# Side-chain replacements in a minibinder against a MaoC dehydratase-like protein

A surface that mixes nonpolar side chains, charged groups and exposed backbone poses a chemical problem: a binder must cover the greasy patches while supplying partners for the polar groups it takes out of water. The site examined here, on a MaoC dehydratase-like protein from Actinomycetes, spread such groups across helices, strands and loops.

Target sequence: MTPRIPQEFDDIPFAALVPGSVHTGRYPVTTELVAAYDRLTGSGPARADGVAPSSVFSTFDPVYRAMGGRMEQGSVHVGQRILPFADARVGDVLDVTVTVAEAAYVRDRPTVVLEVDYRRGDELVARTRSTILWGFSS

Starting 90-residue minibinder: SNELKEMQIMVKILKNILKLLEDYDKSGITDLELRLMGELVEQIPFDFYDLIGIKEDEIDYYFKAEVFDKEEIMKNTKELIKEIEEEIKK

Modelled complex:
């Protein structure tokens, strides 16, 4: 069994993060992805057919693809908020916009805030805001 | 409050993950599910990991070791659930 960490991307060092920078990518909402999250979260099919649970926005895979890299080894998640605005559906290919809202030392900790918008055309489907201690334990 | 609701959601997810791990051979957990499971658990606030004695530099070890250690992961997950439930009761 392979490690669970994505191996597709190099680490982005904290010093390379530019506050206010914007990165774009795509996020396909697949049957497999939705089924995986439903199973892991126990949030079964109370939703209408084809509607994805908001938990599909918790993964960092589309964030790493947009940024062209991953958080440094030893990064620590402080928290994440997921704000759903519309239903995501199986078959959607969402446009991803990642903004580095903050990248600074806060109380001597290398603190990054990522704000991620997921759009279907002009429609904002979801927004996440993640606070991360970037490479903190390395 | 939002904090209370978030903790309740964390407990629900952790209990469901624990159930899947308890019957690992029967549950048919896929490689995708294992990867997403790790990401979900990593989003639990560090304060709870600290309460069960997992240091900041050990969190990657908890779910990202090259060798999947089911018993260790289950033990730590049970301890996390207990600590979060105790915090909810405050």

All structures and binding outcomes came from computational prediction, and none was measured. Each mutant was made from, and compared with, the best design up to that point, called the parent sequence.

## The loop and helix facing target residues 32–40

The sequence containing Gly28→Tyr was predicted to bind the target far more loosely. In the parent sequence, this loop glycine hydrogen-bonded through its backbone to target Arg39, whereas the mutant could not be placed reliably on the target. The loop may have needed the conformational freedom of glycine or lacked room for a ring. Glycine was retained.

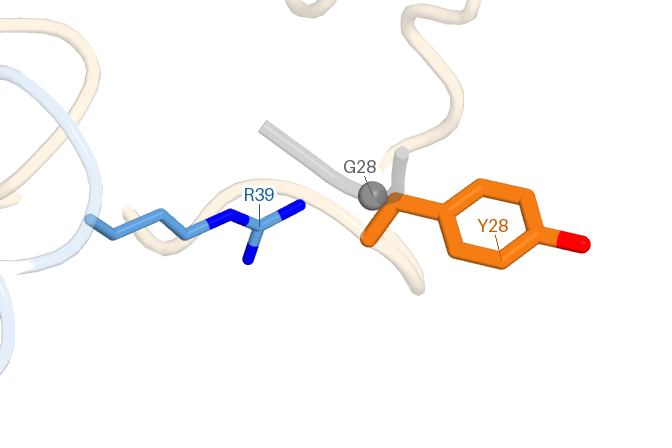
Gly28→Tyr is shown beside target Arg39, with the old residue in gray, the new side chain in orange and the target in blue. Only one of the repeated predictions is pictured each time, with dashes for its possible hydrogen bonds; only those that persist from model to model count as bonds in the text.

Glu33→Leu was modelled as a strongly affinity-reducing change and was dropped. From the binder's second helix, Glu33 had rested against target Ala36 and Arg39 and formed a salt bridge with that arginine. Leucine offered nonpolar surface but no counter-charge, which plausibly explained why no dependable binding mode emerged.

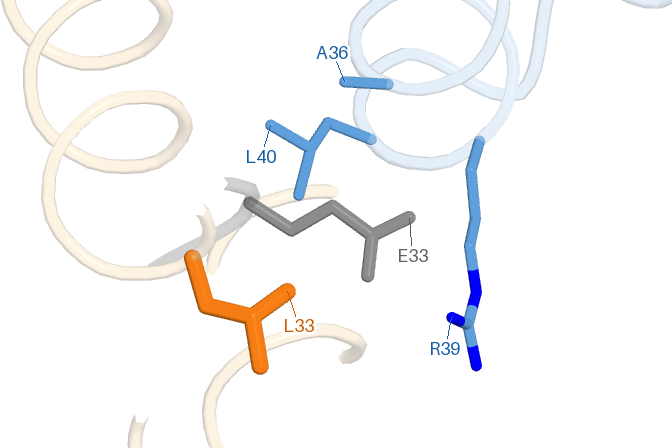
The Glu33→Leu mutant is laid onto the earlier design's pose, with target Ala36, Arg39 and Leu40.

When Leu32→Val was applied to the binder, computed binding went down sharply, and leucine stayed. Leu32, early in the second helix, had lain against target Glu32 and Ala36; the mutant's position was uncertain. Valine's shorter reach and its β-branching, which suits helices less well, could each have contributed.

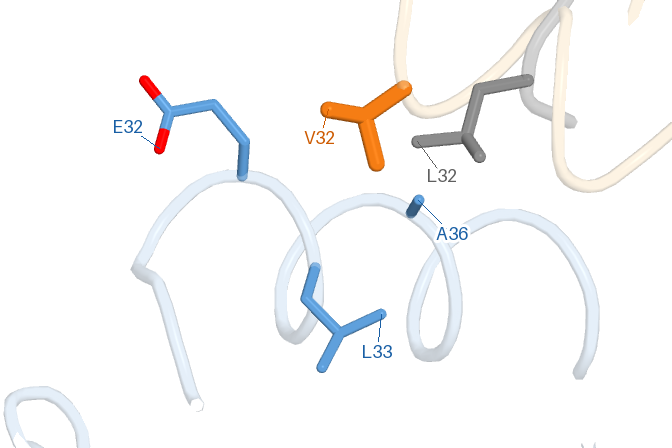
Leu32→Val is shown with target Glu32, Leu33 and Ala36.

## Nonpolar positions along the second helix

With Phe46→Ile, predicted binding improved greatly over the parent sequence. Phenylalanine had contacted target Val76, whereas isoleucine lay along the same strand at His77, Val78 and Gly79, and the binder shifted. Binder Glu66 gained a hydrogen bond to target Tyr64, while binder Phe68 and Asp69 met target Ile5 and Arg4, respectively. Contacts from binder Gly28, Leu32 and Gln43 to target Arg39, Ala36 and His77, respectively, were lost. The smaller side chain seemingly allowed a seating that engaged the binder's distant loop more fully. This mutant became the parent sequence.

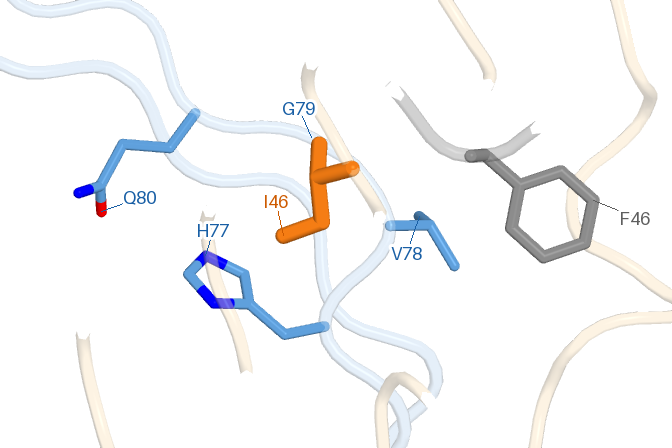
Phe46→Ile is shown with target His77, Val78, Gly79 and Gln80, the old binder laid onto the new pose.

The Leu36→Ile mutant was set against the new parent sequence, and its predicted binding was essentially indistinguishable. Both isomers contacted target Tyr37, and isoleucine also reached target Leu40. Binder Leu32 gained contacts with target Leu33 and Ala36, but binder Leu40 parted from target Leu40. Nonpolar packing appeared to have been redistributed without net benefit, and the replacement was not kept.

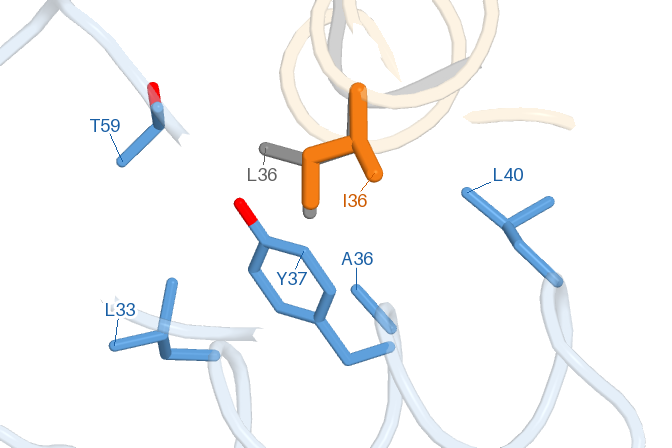
Leu36→Ile is shown among target Leu33, Ala36, Tyr37, Leu40 and Thr59.

Leu34→Ile was expected to weaken the complex considerably and was discarded. Leu34 had nestled against Pro3 and Ile5 near the target's N terminus, while isoleucine made no persistent contact. Binder Asp69 also lost its packing and salt bridge with target Arg4. Because the isomers were equal in size, the result suggested that holding this target segment depended on side-chain shape.

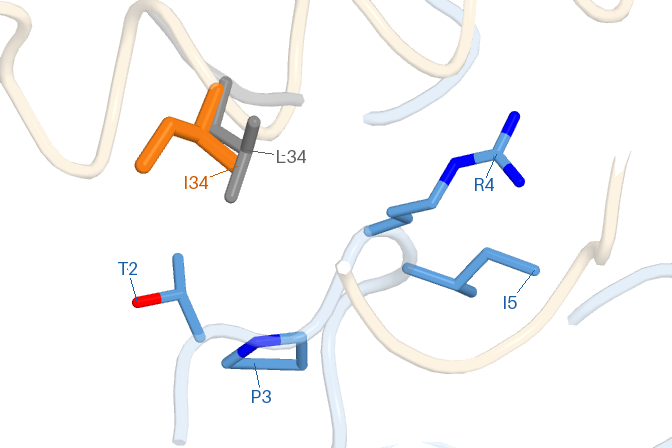
Leu34→Ile is shown with target Thr2, Pro3, Arg4 and Ile5.

## The surroundings of target Arg39

The sequence containing Ser27→Glu was predicted to bind much more loosely, so serine remained. This loop residue had hydrogen-bonded to target Arg39 through its backbone, and the mutant yielded no trustworthy arrangement. Although an acid near an arginine might seem attractive, the longer, charged side chain may have disturbed the loop or competed with binder Glu33.

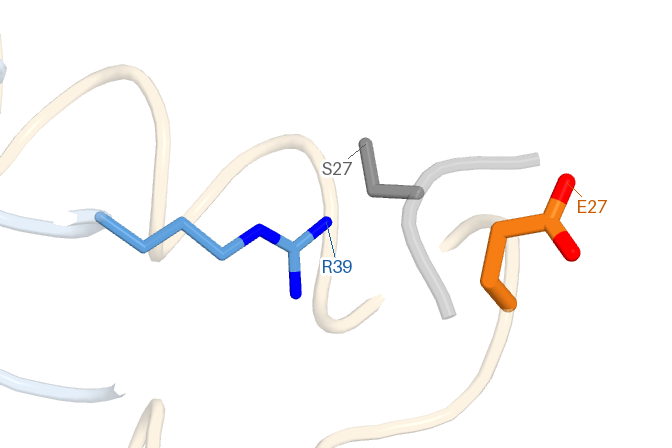
The Ser27→Glu mutant is laid onto the earlier design's pose beside target Arg39.

Glu33→Trp was computed to be a severely affinity-reducing change and was not adopted. The glutamate's packing against target Ala36 and its ion pair with target Arg39 gave way to a poorly defined complex. An indole can stack against arginine, but here it apparently could not substitute for a carboxylate.

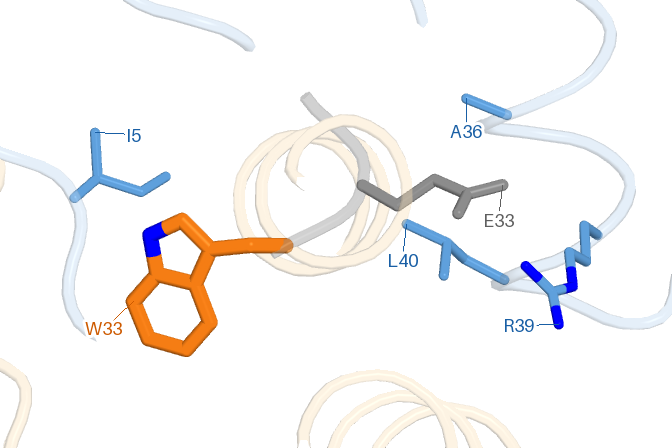
The Glu33→Trp mutant is laid onto the earlier design's pose, with target Ile5, Ala36, Arg39 and Leu40.

## The third helix and the loop leading into it

When Phe68→Glu was applied, predicted binding went up. Phenylalanine in this loop had leaned on target Ile5. Glutamate gave up that packing but preserved the backbone-to-backbone hydrogen bond with Ile5, adding a salt bridge to target Arg4 and a hydrogen bond to target Gln73. Binder Asp69 lost its own salt bridge to Arg4. Farther away, binder Asp31 met target Pro6, and binder Gln43 gained packing and a hydrogen bond to the backbone at target Ser58. The polar neighbours probably suited an acid better than a ring. This mutant, Phe46→Ile + Phe68→Glu, became the parent sequence.

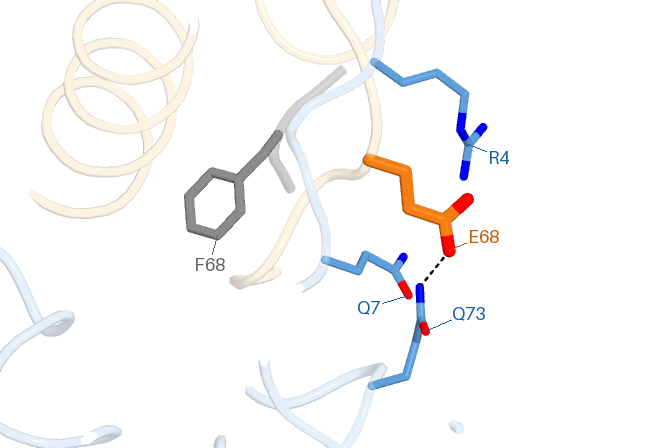
Phe68→Glu is shown with target Arg4, Gln7 and Gln73, the old binder laid onto the new pose.

Set against that parent sequence, the Glu83→Ile mutant was far inferior in computed binding and was rejected. Neither residue at this third-helix position consistently touched the target. Contacts changed elsewhere: among other exchanges, binder Ile13 and Gln43 lost packing against target Thr41 and Ser58, while binder Leu20 and Leu32 gained it against target Arg39 and Ala36. These shifts did not clearly explain so large a decline.

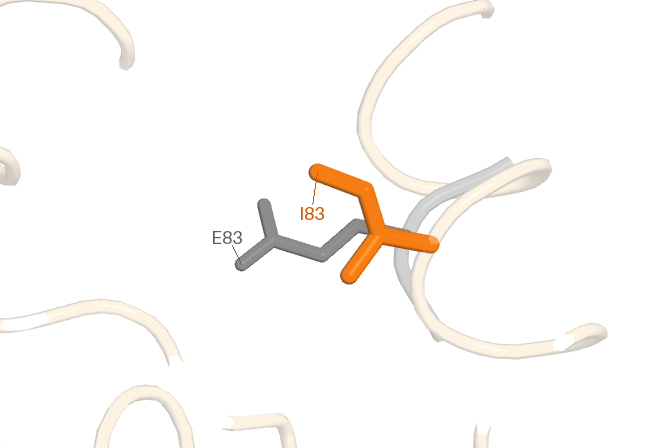
Glu83→Ile is shown with the old binder laid onto the new pose and no target residue near enough to draw.

## Contacts with target Arg39 and the target's N terminus

The sequence containing Ser27→Ala was predicted to bind with roughly unchanged tightness and was not carried forward. Alanine maintained the backbone hydrogen bond to target Arg39, although binder Gln43 lost its packing against target Ser58. Taken with the glutamate mutant, this implied that the serine hydroxyl was dispensable and that a small, uncharged residue sufficed.

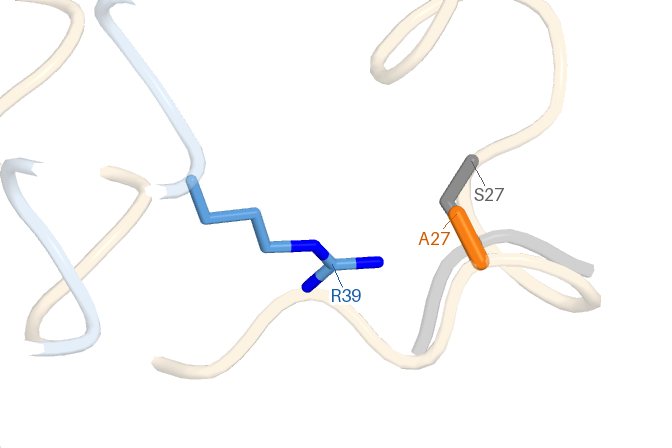
Ser27→Ala is shown beside target Arg39.

Glu33→Tyr was a markedly affinity-reducing change in the model, and glutamate was retained. No reliable complex replaced the one in which Glu33 engaged target Ala36 and Arg39. Tyrosine could in principle form a hydrogen bond, but its neutral, bulky phenol seemed no better able than leucine or tryptophan to compensate for the salt bridge.

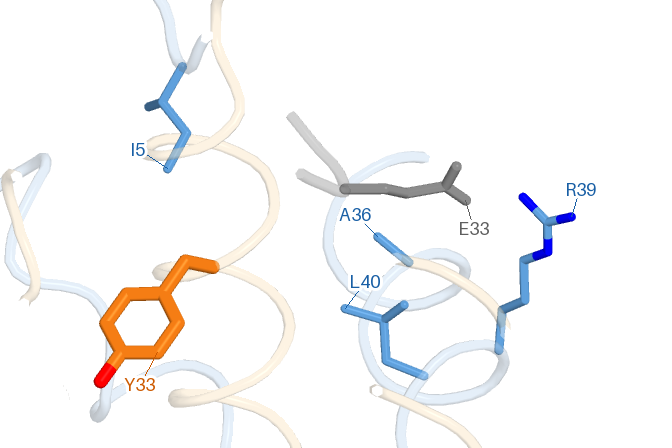
The Glu33→Tyr mutant is laid onto the earlier design's pose, with target Ile5, Ala36, Arg39 and Leu40.

When Asp69→Gln was introduced, predicted binding fell steeply, and the parent sequence stood. The loop aspartate had sat against target Thr2 and Arg4, whereas glutamine only grazed Arg4. Binder Leu34 lost target Pro3, and binder Glu68 exchanged its hydrogen bond to target Gln73 for a salt bridge with target Arg70. Binder Leu20 also gained contact with target Arg39. A short acidic side chain may have fitted the target's N-terminal segment better, even though Asp69 no longer formed a salt bridge in the parent sequence.

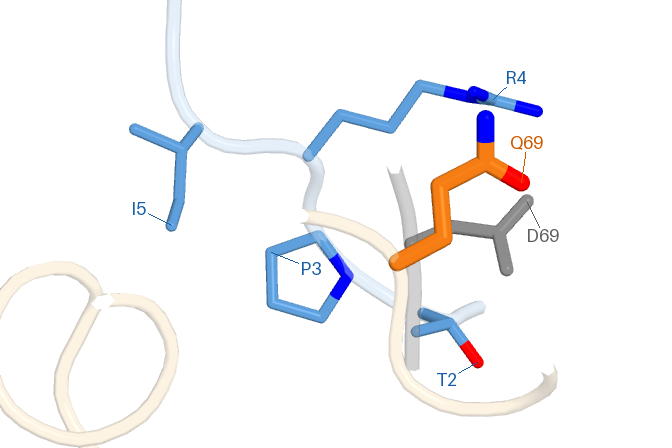
Asp69→Gln is shown with target Thr2, Pro3, Arg4 and Ile5.

With Val67→Ala, modelled binding held about steady, and the parent sequence was kept. Both residues at this loop position merely brushed target Ile5, and the only loss was the packing of binder Gln43 against target Ser58. The additional methyl groups of valine therefore appeared to contribute little.

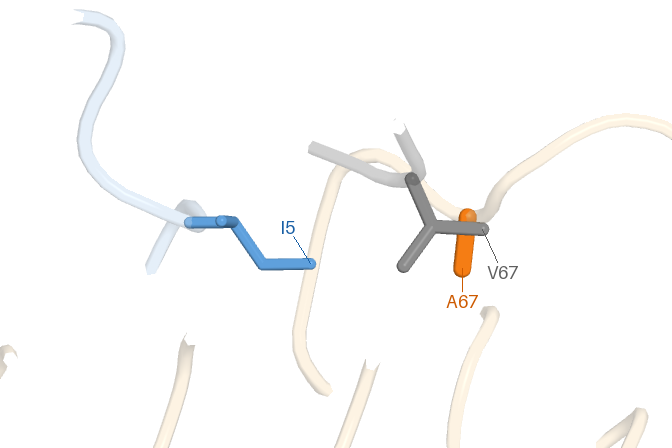
Val67→Ala is shown beside target Ile5.

The Glu33→Gly mutant was compared with the parent sequence, and its predicted binding was far inferior. It lacked the side chain that had contacted target Ala36 and Arg39, could not be positioned with confidence, and was set aside. Glycine may also have loosened the helix, but loss of the carboxylate was the simplest explanation common to all replacements here.

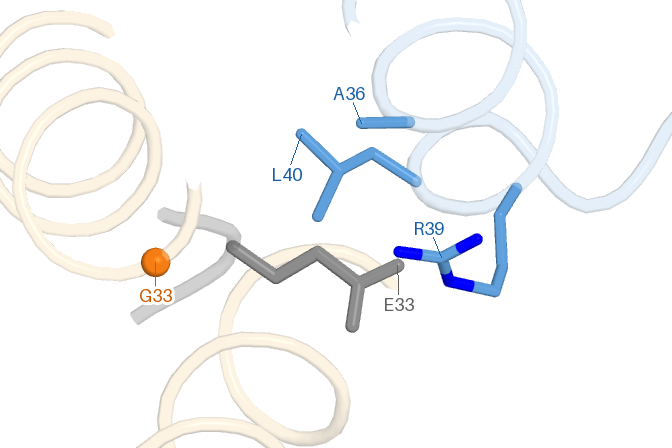
Glu33→Gly is shown with target Ala36, Arg39 and Leu40.

## Loop positions near target residues 75–79

Glu56→Asn was expected to leave the strength of the complex nearly unchanged and was not retained. Glutamate had rested on target Val78, whereas the shorter asparagine made only glancing contact with target Val78 and Arg109. Binder Ile59 meanwhile gained contact with target Phe136. Either that gain offset the loss, or length and charge mattered little at this position.

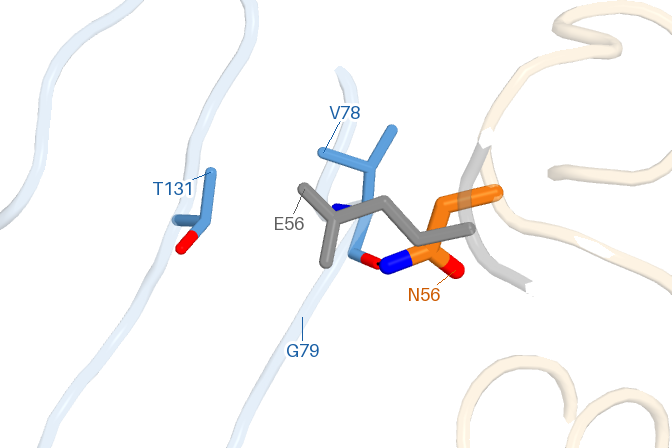
Glu56→Asn is shown with target Val78, Gly79 and Thr131.

The sequence containing Ala65→His was predicted to bind far more loosely and was discarded. Alanine had lain against target Ser75, with a hydrogen bond joining their backbones. Histidine kept no stable contact and the binder shifted, separating its Asp31, Leu34 and Ile46 from target Pro6, Pro3 and Gly79, respectively. The imidazole was probably too large to permit the close backbone approach.

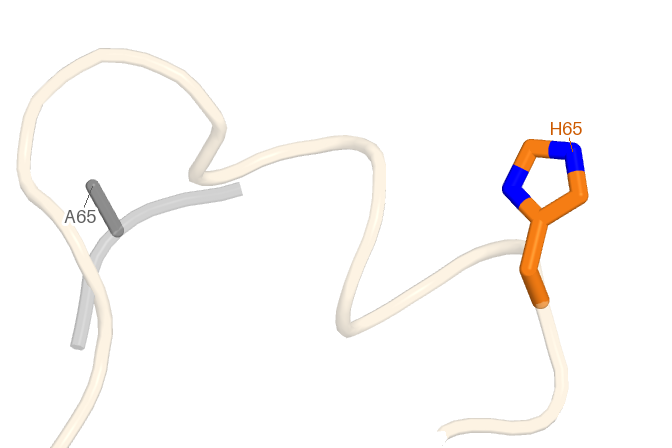
Ala65→His is shown with the old binder laid onto the new pose and no target residue within drawing range.

## The interface as a whole

The best design overall carried Phe46→Ile + Phe68→Glu. It was predicted to bind far better than the starting minibinder, with a confidently modelled interface.

Final sequence: SNELKEMQIMVKILKNILKLLEDYDKSGITDLELRLMGELVEQIPIDFYDLIGIKEDEIDYYFKAEVEDKEEIMKNTKELIKEIEEEIKK

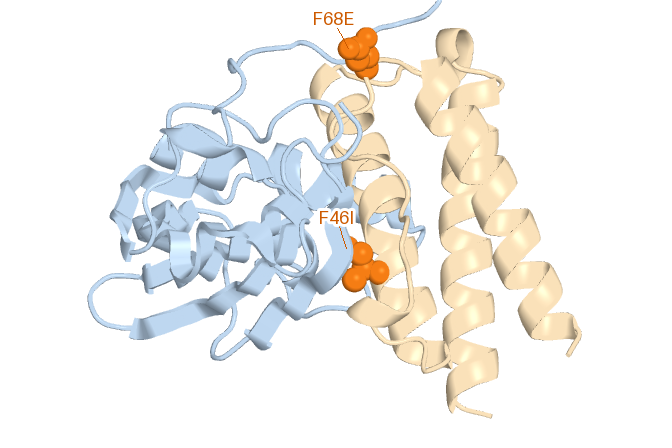
The final complex is shown with the target in pale blue, the binder in pale orange and the side chains from Phe46→Ile + Phe68→Glu as orange spheres.

Along the binder's second helix, the predictions favored glutamate at position 33 to pair with target Arg39, leucine at 32 against the same target helix, leucine at 34 against target Pro3 and Ile5, and isoleucine over phenylalanine at 46 beside the target strand. Position 36 accepted either leucine or isoleucine against target Tyr37. In the binder's loops, they favored small residues at 27, 28 and 65, glutamate at 68 for target Arg4 and Gln73, and aspartate at 69 against target Thr2 and Arg4. Binder positions 56 and 67 tolerated the smaller residues tried.

The predictions disfavored removing the acid at binder position 33 or 69, adding bulk where binder loops approached the target through their backbone, and introducing β-branching at 32 or 34. They also disfavored isoleucine at binder position 83, indicating that a residue outside the contact surface was not necessarily free to change.